# Side-chain choices for a minibinder against ClpS

The site considered here on bacterial ClpS, the adapter protein of the ATP-dependent Clp protease, mixes greasy and aromatic side chains with charged ones. The chemical problem for a binder is to cover nonpolar surface while accommodating groups that are costly to take out of water.

Target sequence: MVNQESAVAEPGEATTVKSKPKNDPKRKKQPRYNVILWNDDDHTYDYVILMMRDLFGLALEAGFKIAETVDRTGKAICLTTTREHAELKRDQIHAYGRDALMARSKGSMSATIEPVE

Starting minibinder, 79 residues: SVADLGMMLRFLEVAEELLEALRHPGGRRRNRRIARNLLVIAENPEDADNEMRGDSPELAEEVLGAIRRVQRAAEAVLQ

Backbone model:
Amino acid sequence: MVNQESAVAEPGEATTVKSKPKNDPKRKKQPRYNVILWNDDDHTYDYVILMMRDLFGLALEAGFKIAETVDRTGKAICLTTTREHAELKRDQIHAYGRDALMARSKGSMSATIEPVE
Amino acid sequence: SVADLGMMLRFLEVAEELLEALRHPGGRRRNRRIARNLLVIAENPEDADNEMRGDSPELAEEVLGAIRRVQRAAEAVLQ
């Protein structure tokens, strides 16, 4: 005597209901990006130092090292971070403004981002 | 403008801090170049004086005072 309709069969009726970990061994690590500050002759060391303090929280010595690297080599890495955060910081540099101590300064310094290997 | 004077004051305060950190007898050529450049900037106070007349005498006086401090600090680096 069989009265069961087999309209519903749930494979998930197994006695153990434990979600697998979300860790997927195929998941790629998110790429990191460098925020690069580029040299120009229309900004002073103190401009770079203050900008590094305001935008990145760097103390005088760290900001000076960035200014010196930009002056010496033409560019410096300000920060290595996620893509979206690096884009924000680049845009903040582009919005920071002119060097008020330099009559020739017409606007912000230039910054770019690039991926890190 | 008041905004320009405020930013000038912030940059001048950092310039003074930097020059104090760079002060050593017989300093490096780079340090002396930095000091000379800041001294040239500080020797041209006309823009700050014009802002004083137009906007904020108290802030303009702070800017002029900061200019004088930067001059002294730069001269100390240059000996």

Nothing here has been assayed: all structures and effects on binding are model predictions. Each candidate in this ranked series is made from the current lead and compared with it, beginning with the starting design.

## E17Q

Q: Binder Glu17, in helix 1, grazes target Arg53 and Leu60. What happens when glutamine removes its charge?

A: The candidate ranks lower. Gln17 keeps only the faint contact with Leu60, so a weak attraction to Arg53 may have been lost.

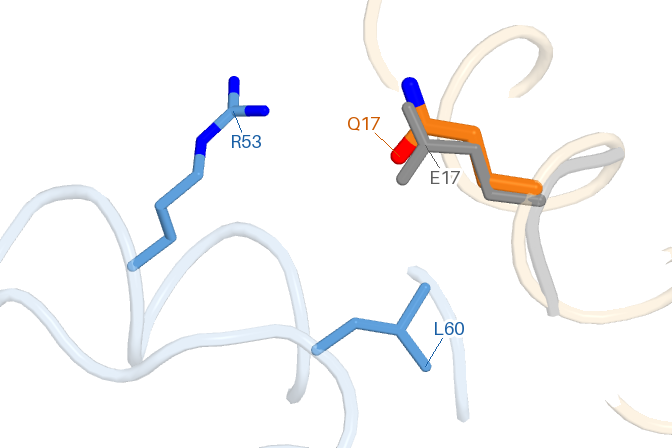
E17Q with target Arg53 and Leu60, showing the old side chain in gray, the new one in orange and target residues in blue. Dashes in these pictures mark polar contacts in a single prediction; the text follows the consensus of the predictions, so the two can differ.

## L18I

Q: Binder Leu18, in helix 1, rests against target Ile49 and Phe64. How does its isomer isoleucine compare?

A: It is far inferior by the score, and the binder cannot be placed reliably. Isoleucine branches at the β-carbon, next to the backbone, which may suit both the helix and this nonpolar patch less well.

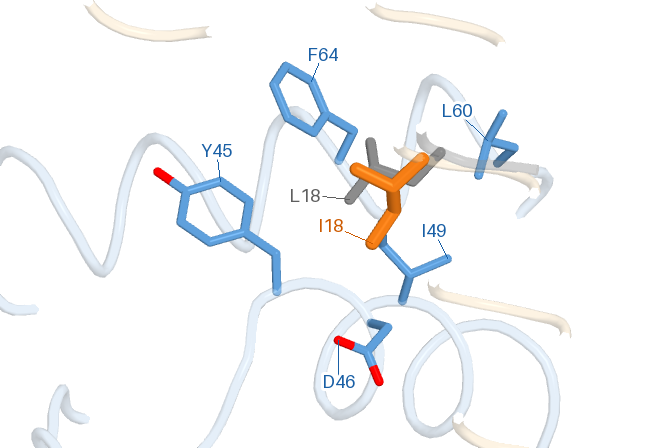
L18I with target Tyr45, Asp46, Ile49, Leu60 and Phe64.

## L38I

Q: Binder Leu38, in helix 2, brushes target Asp46. What does isoleucine do here?

A: The ranking is about the same, and the current lead stays. Ile38 also brushes Asp46, while binder Glu17 settles against target Leu60. So marginal a contact at position 38 probably makes few demands on shape.

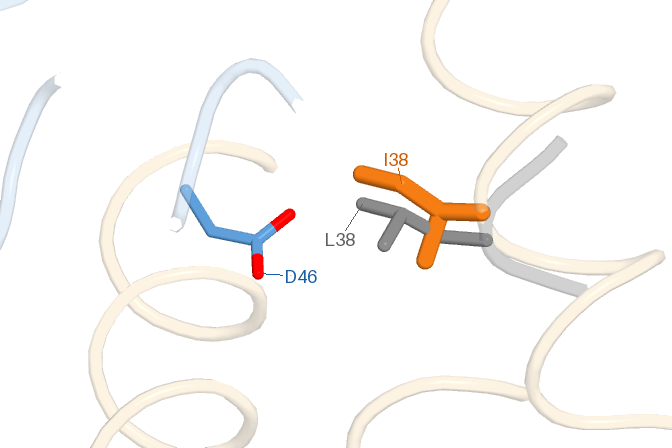
L38I beside target Asp46.

## L22D

Q: Binder Leu22, in helix 1, lies against target Phe64. How does aspartate fare in its place?

A: This candidate ranks far lower and yields no dependable arrangement of the complex. A short, charged side chain is probably a poor substitute for hydrocarbon beside an aromatic ring.

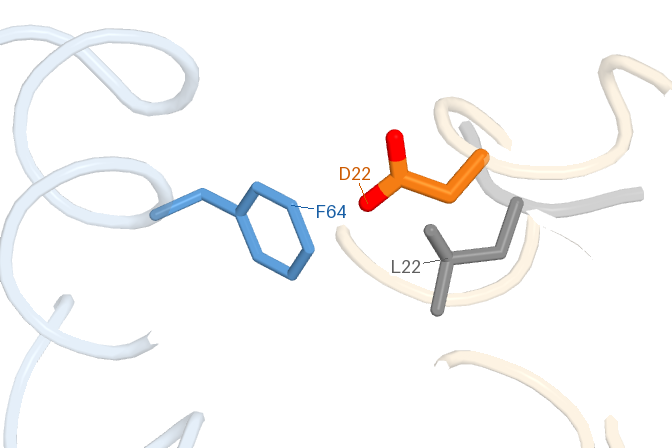
L22D beside target Phe64.

## L18V

Q: What if binder Leu18, in contact with target Ile49 and Phe64, becomes the smaller valine?

A: By the score, the result is far inferior, and the binder's placement is uncertain. Valine shares isoleucine's β-branch and is shorter than leucine, so being nonpolar is apparently not enough here.

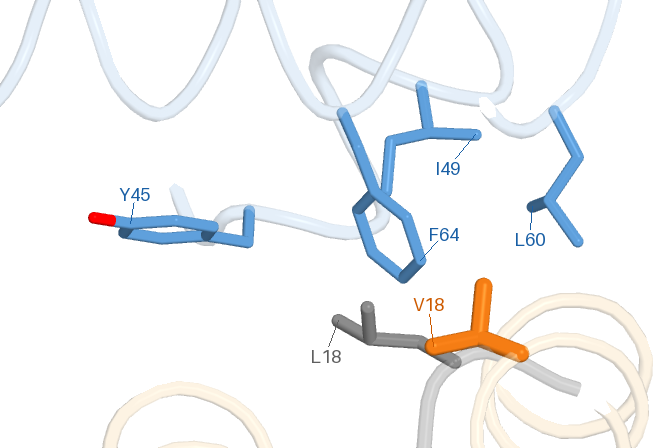
L18V with target Tyr45, Ile49, Leu60 and Phe64.

## F11E

Q: Binder Phe11, in helix 1, sits among target Tyr47, Leu50, Tyr96, Asp99, Ala100 and Leu101. What follows from a mutation to glutamate?

A: The modelled interface deteriorates sharply. Glu11 still meets Tyr47 and Leu101, but brings a negative charge close to target Asp46 and Asp99. Repulsion probably outweighs the contacts gained elsewhere, by binder Met7 with target Ala100 and binder Leu18 with target Leu60.

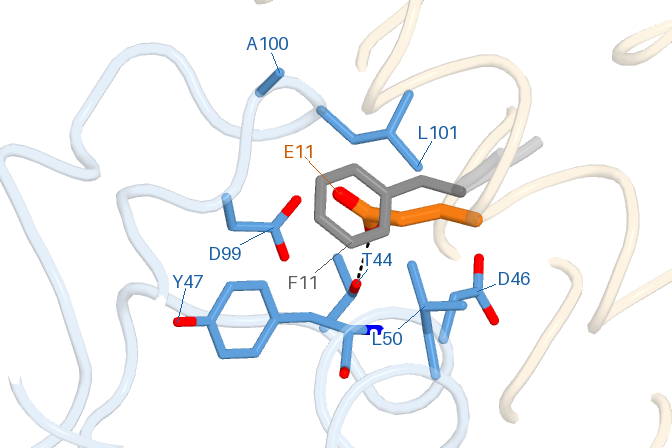
F11E among target residues including Asp46, Tyr47, Asp99 and Leu101.

## L18T

Q: Threonine carries a hydroxyl and a methyl group. How does it serve in place of binder Leu18, against target Ile49 and Phe64?

A: The candidate ranks far lower, with no trustworthy geometry to inspect. All three replacements for Leu18 are β-branched, which suggests a shared problem of shape or helix stability. Threonine's polarity may add to it.

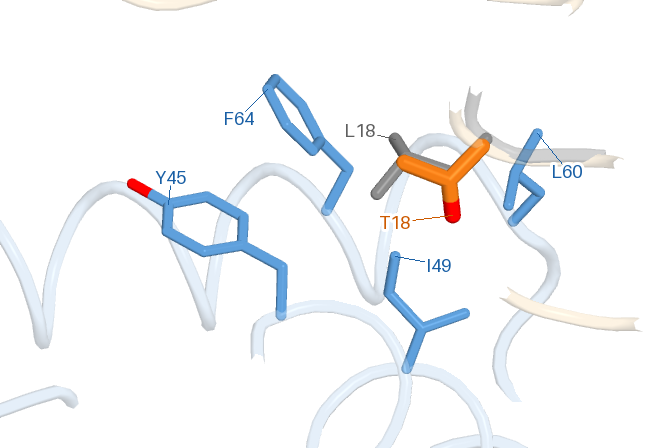
L18T with target Tyr45, Ile49, Leu60 and Phe64.

## R30E

Q: Binder Arg30, in helix 2, leans on target Phe64 and Glu68 and forms a salt bridge with the latter. What does reversing its charge with glutamate do?

A: The mutation is far inferior by the score and leaves the binding mode unresolved. Glutamate would plausibly repel Glu68 and offer less surface to Phe64, though this candidate cannot separate the two effects.

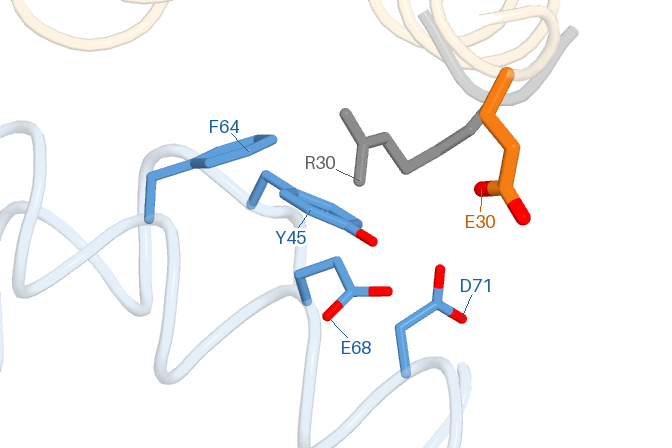
R30E with target Tyr45, Phe64, Glu68 and Asp71.

## I34M

Q: Binder Ile34, in helix 2, nestles against target Tyr45 and Phe64. How does methionine compare?

A: It ranks far lower, and no convincing placement emerges. The two rings may favor a compact, rigid neighbor over a longer, flexible one.

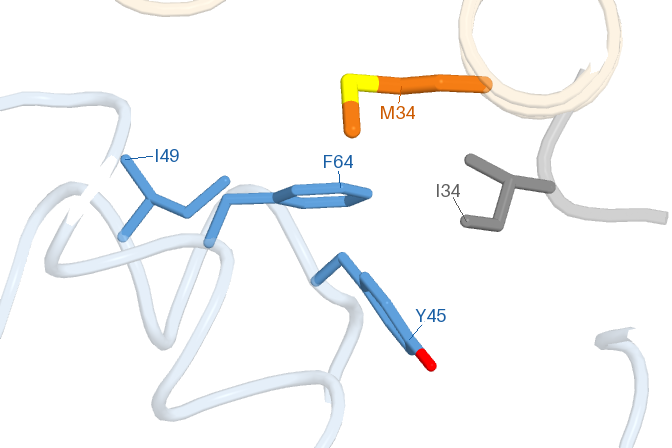
I34M with target Tyr45, Ile49 and Phe64.

## P25M

Q: Binder Pro25, in the loop after helix 1, has no consistent contact with the target. What does methionine do there?

A: The modelled interface improves, and this candidate becomes the current lead. Met25 reaches target Phe64, joining the binder side chains already around that ring. The added nonpolar contact is a likely reason, although removing proline may also let the loop adjust.

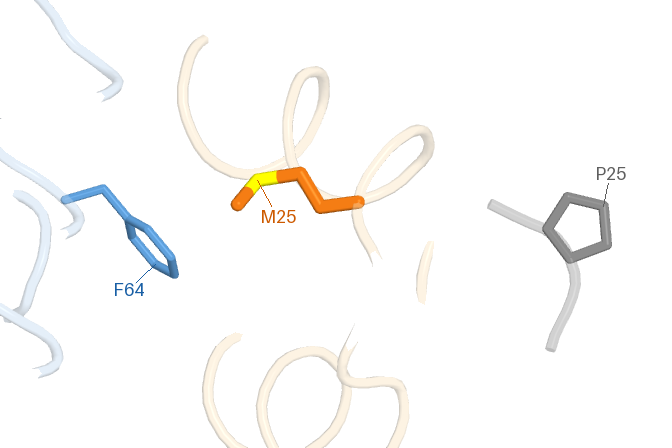
P25M beside target Phe64.

## L22A

Q: With Met25 carried forward, what happens when binder Leu22, another neighbor of target Phe64, is trimmed to alanine?

A: The candidate ranks far lower than the current lead. Ala22 has no lasting contact with the target. Alanine is uncharged and suits helices, so the loss of leucine's nonpolar bulk is the simplest explanation for both this result and L22D.

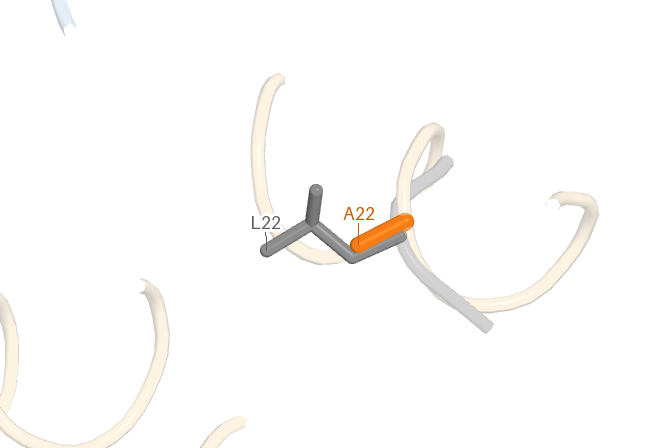
Close-up of the L22A mutation in the binder.

## F11Q

Q: The ring of binder Phe11 touches target Tyr47, Leu50, Tyr96, Asp99, Ala100 and Leu101. How does glutamine fare in its place?

A: It is superior by the score, and the current lead now carries F11Q/P25M. Gln11 hydrogen-bonds to target Asp46, Asp99 and the backbone of Ala100, while staying against Tyr47 and Leu101. Binder Met7 also gains contacts with target Tyr47, Leu50 and Ala100.

Glutamine has nearly the shape of glutamate, but its neutral amide can donate hydrogen bonds. That probably lets it satisfy acidic groups that glutamate repels and phenylalanine cannot pair with.

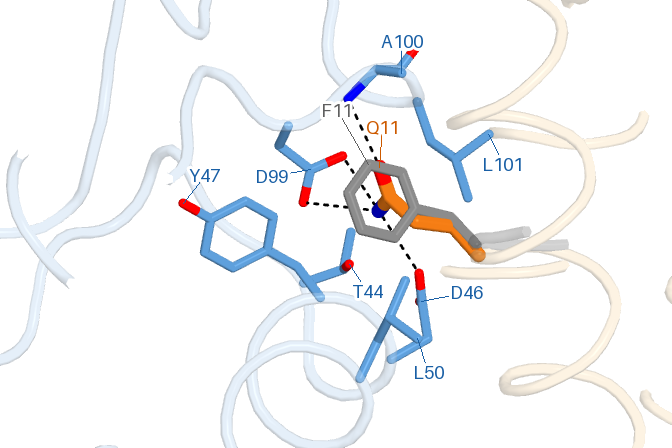
F11Q among target residues including Asp46, Tyr47, Asp99, Ala100 and Leu101.

## D47K

Q: Binder Asp47, in helix 3, makes no regular contact with the target. What comes of switching it to lysine?

A: The ranking hardly moves, and the mutation is not kept. Lys47 lies near the similarly charged target Arg98. Flexibility and surrounding water may soften any repulsion.

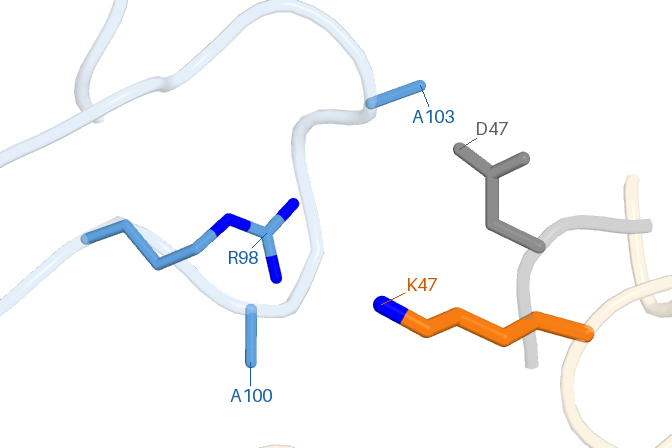
D47K with target Arg98, Ala100 and Ala103.

## D4E

Q: Binder Asp4, in helix 1, just reaches target Ala100. What does the longer glutamate do?

A: The candidate is about level by the score, so Asp4 stays. Glu4 forms a salt bridge with target Arg98, but the attraction may only repay the cost of ordering two flexible side chains and displacing their water.

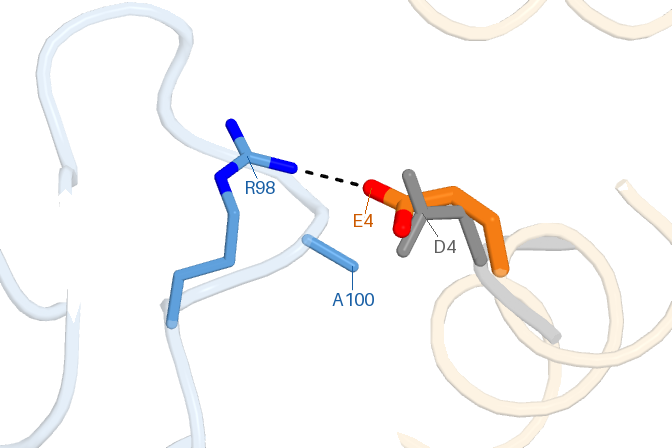
D4E with target Arg98 and Ala100.

## L38Y

Q: Binder Leu38 has only a glancing contact with target Asp46. How does the larger tyrosine compare?

A: It ranks about the same and is not adopted. Tyr38 lies against Asp46 and hydrogen-bonds to both its side chain and its backbone, while binder Ile41 loses contact with target Leu101. The gain and loss may cancel.

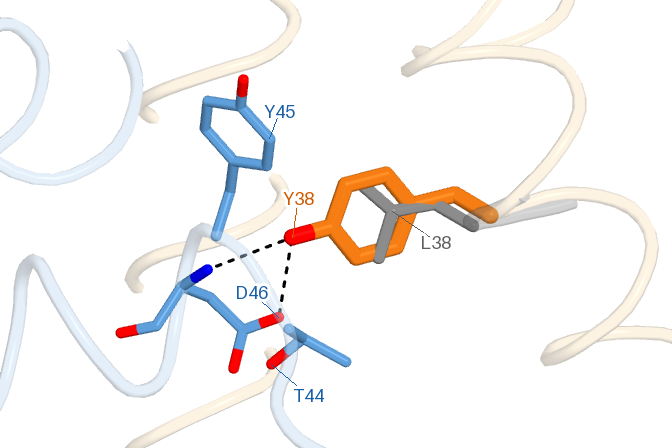
L38Y with target Thr44, Tyr45 and Asp46.

## R33H

Q: Binder Arg33, in helix 2, forms a salt bridge with target Asp71. What happens with the shorter, mostly neutral histidine?

A: By the score, little changes, and the current lead stands. His33 finds no stable partner on the target, which suggests that the original bridge contributes little overall.

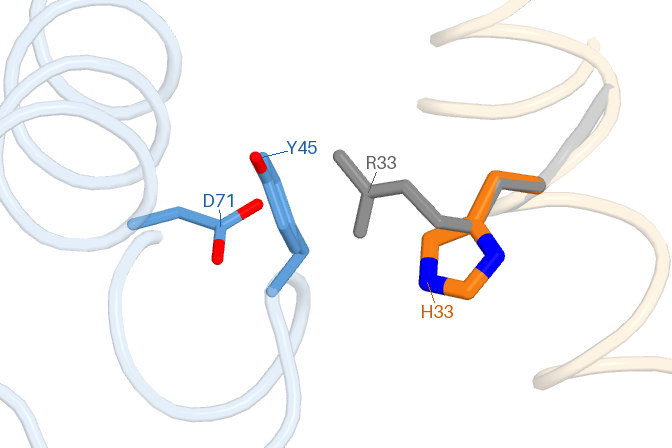
R33H with target Tyr45 and Asp71.

## D47M

Q: Binder Asp47 lacks a consistent partner on the target. What does the nonpolar methionine do there?

A: The candidate roughly ties with the current lead and is set aside. Met47 only skims target Leu101. As with lysine, the position seems too peripheral to matter much.

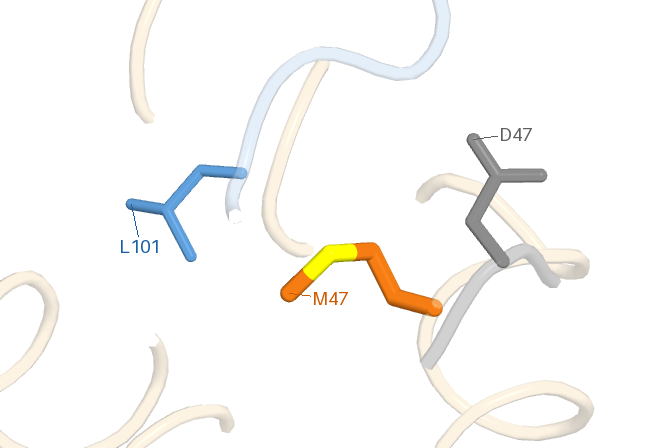
D47M beside target Leu101.

## M7Y

Q: Binder Met7, in helix 1, contacts target Tyr47, Leu50, Tyr96 and Ala100. How does tyrosine fare?

A: The ranking is essentially unchanged, and Met7 stays. Tyr7 keeps the contacts with Leu50, Tyr96 and Ala100 and adds a hydrogen bond to Tyr96. It gives up Tyr47, however, and binder Met8 loses target Leu101, so the trade may be an even one.

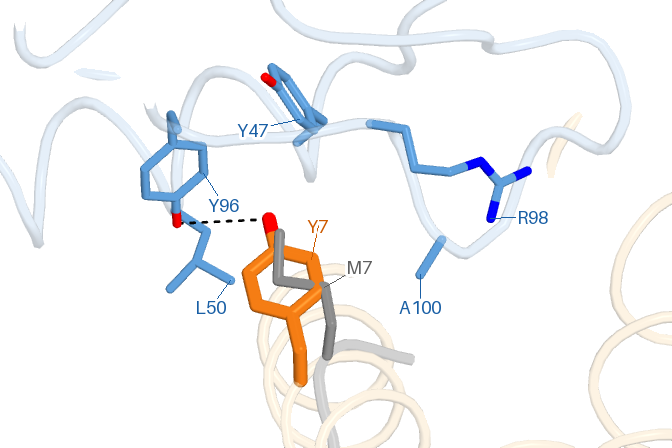
M7Y with target Tyr47, Leu50, Tyr96, Arg98 and Ala100.

## The resulting design

The best design overall carries F11Q/P25M. It ranks far higher than the start, and its interface is predicted with confidence.

Final sequence: SVADLGMMLRQLEVAEELLEALRHMGGRRRNRRIARNLLVIAENPEDADNEMRGDSPELAEEVLGAIRRVQRAAEAVLQ

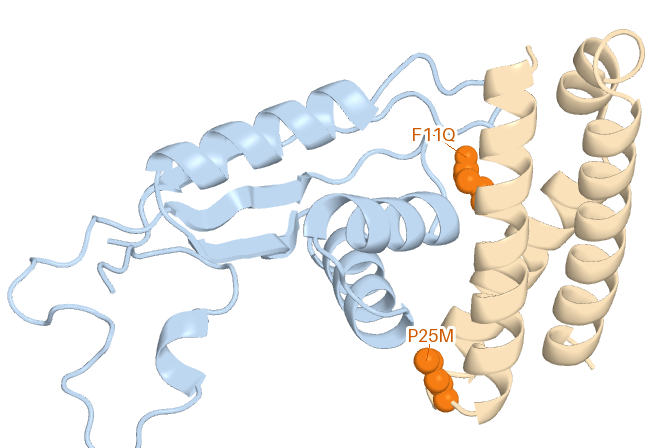
The final complex, with the target in pale blue, the binder in pale orange and the F11Q/P25M side chains as orange spheres.

## What ClpS wants from a binder

The predictions favor a closely fitted nonpolar cluster around target Phe64 and its neighbors Ile49 and Tyr45. The binder supplies Leu18, Leu22, Ile34 and, from the loop, Met25. Shape appears to matter alongside greasiness: β-branched residues at 18, alanine or aspartate at 22 and methionine at 34 are all strongly disfavored. Arginine is much preferred to glutamate at binder position 30, although in the final model it touches Phe64 without the earlier salt bridge to target Glu68.

Near target Asp46 and Asp99, the predictions favor a neutral hydrogen-bond donor, glutamine, at binder position 11, and argue strongly against an acid. Binder Met7, Met8, Leu12, Val14 and Ile41 add nonpolar contacts across target Tyr47, Leu50, Ala100 and Leu101, though of these only Met7 is varied here.

Elsewhere on the binder, glutamate is preferred to glutamine at 17, while positions 4, 7, 33, 38 and 47 tolerate the mutations tried. An extra salt bridge or hydrogen bond among these tolerant positions brings no clear predicted gain. The models favor preserving the cluster around target Phe64 and matching the chemistry of the target's acidic pair.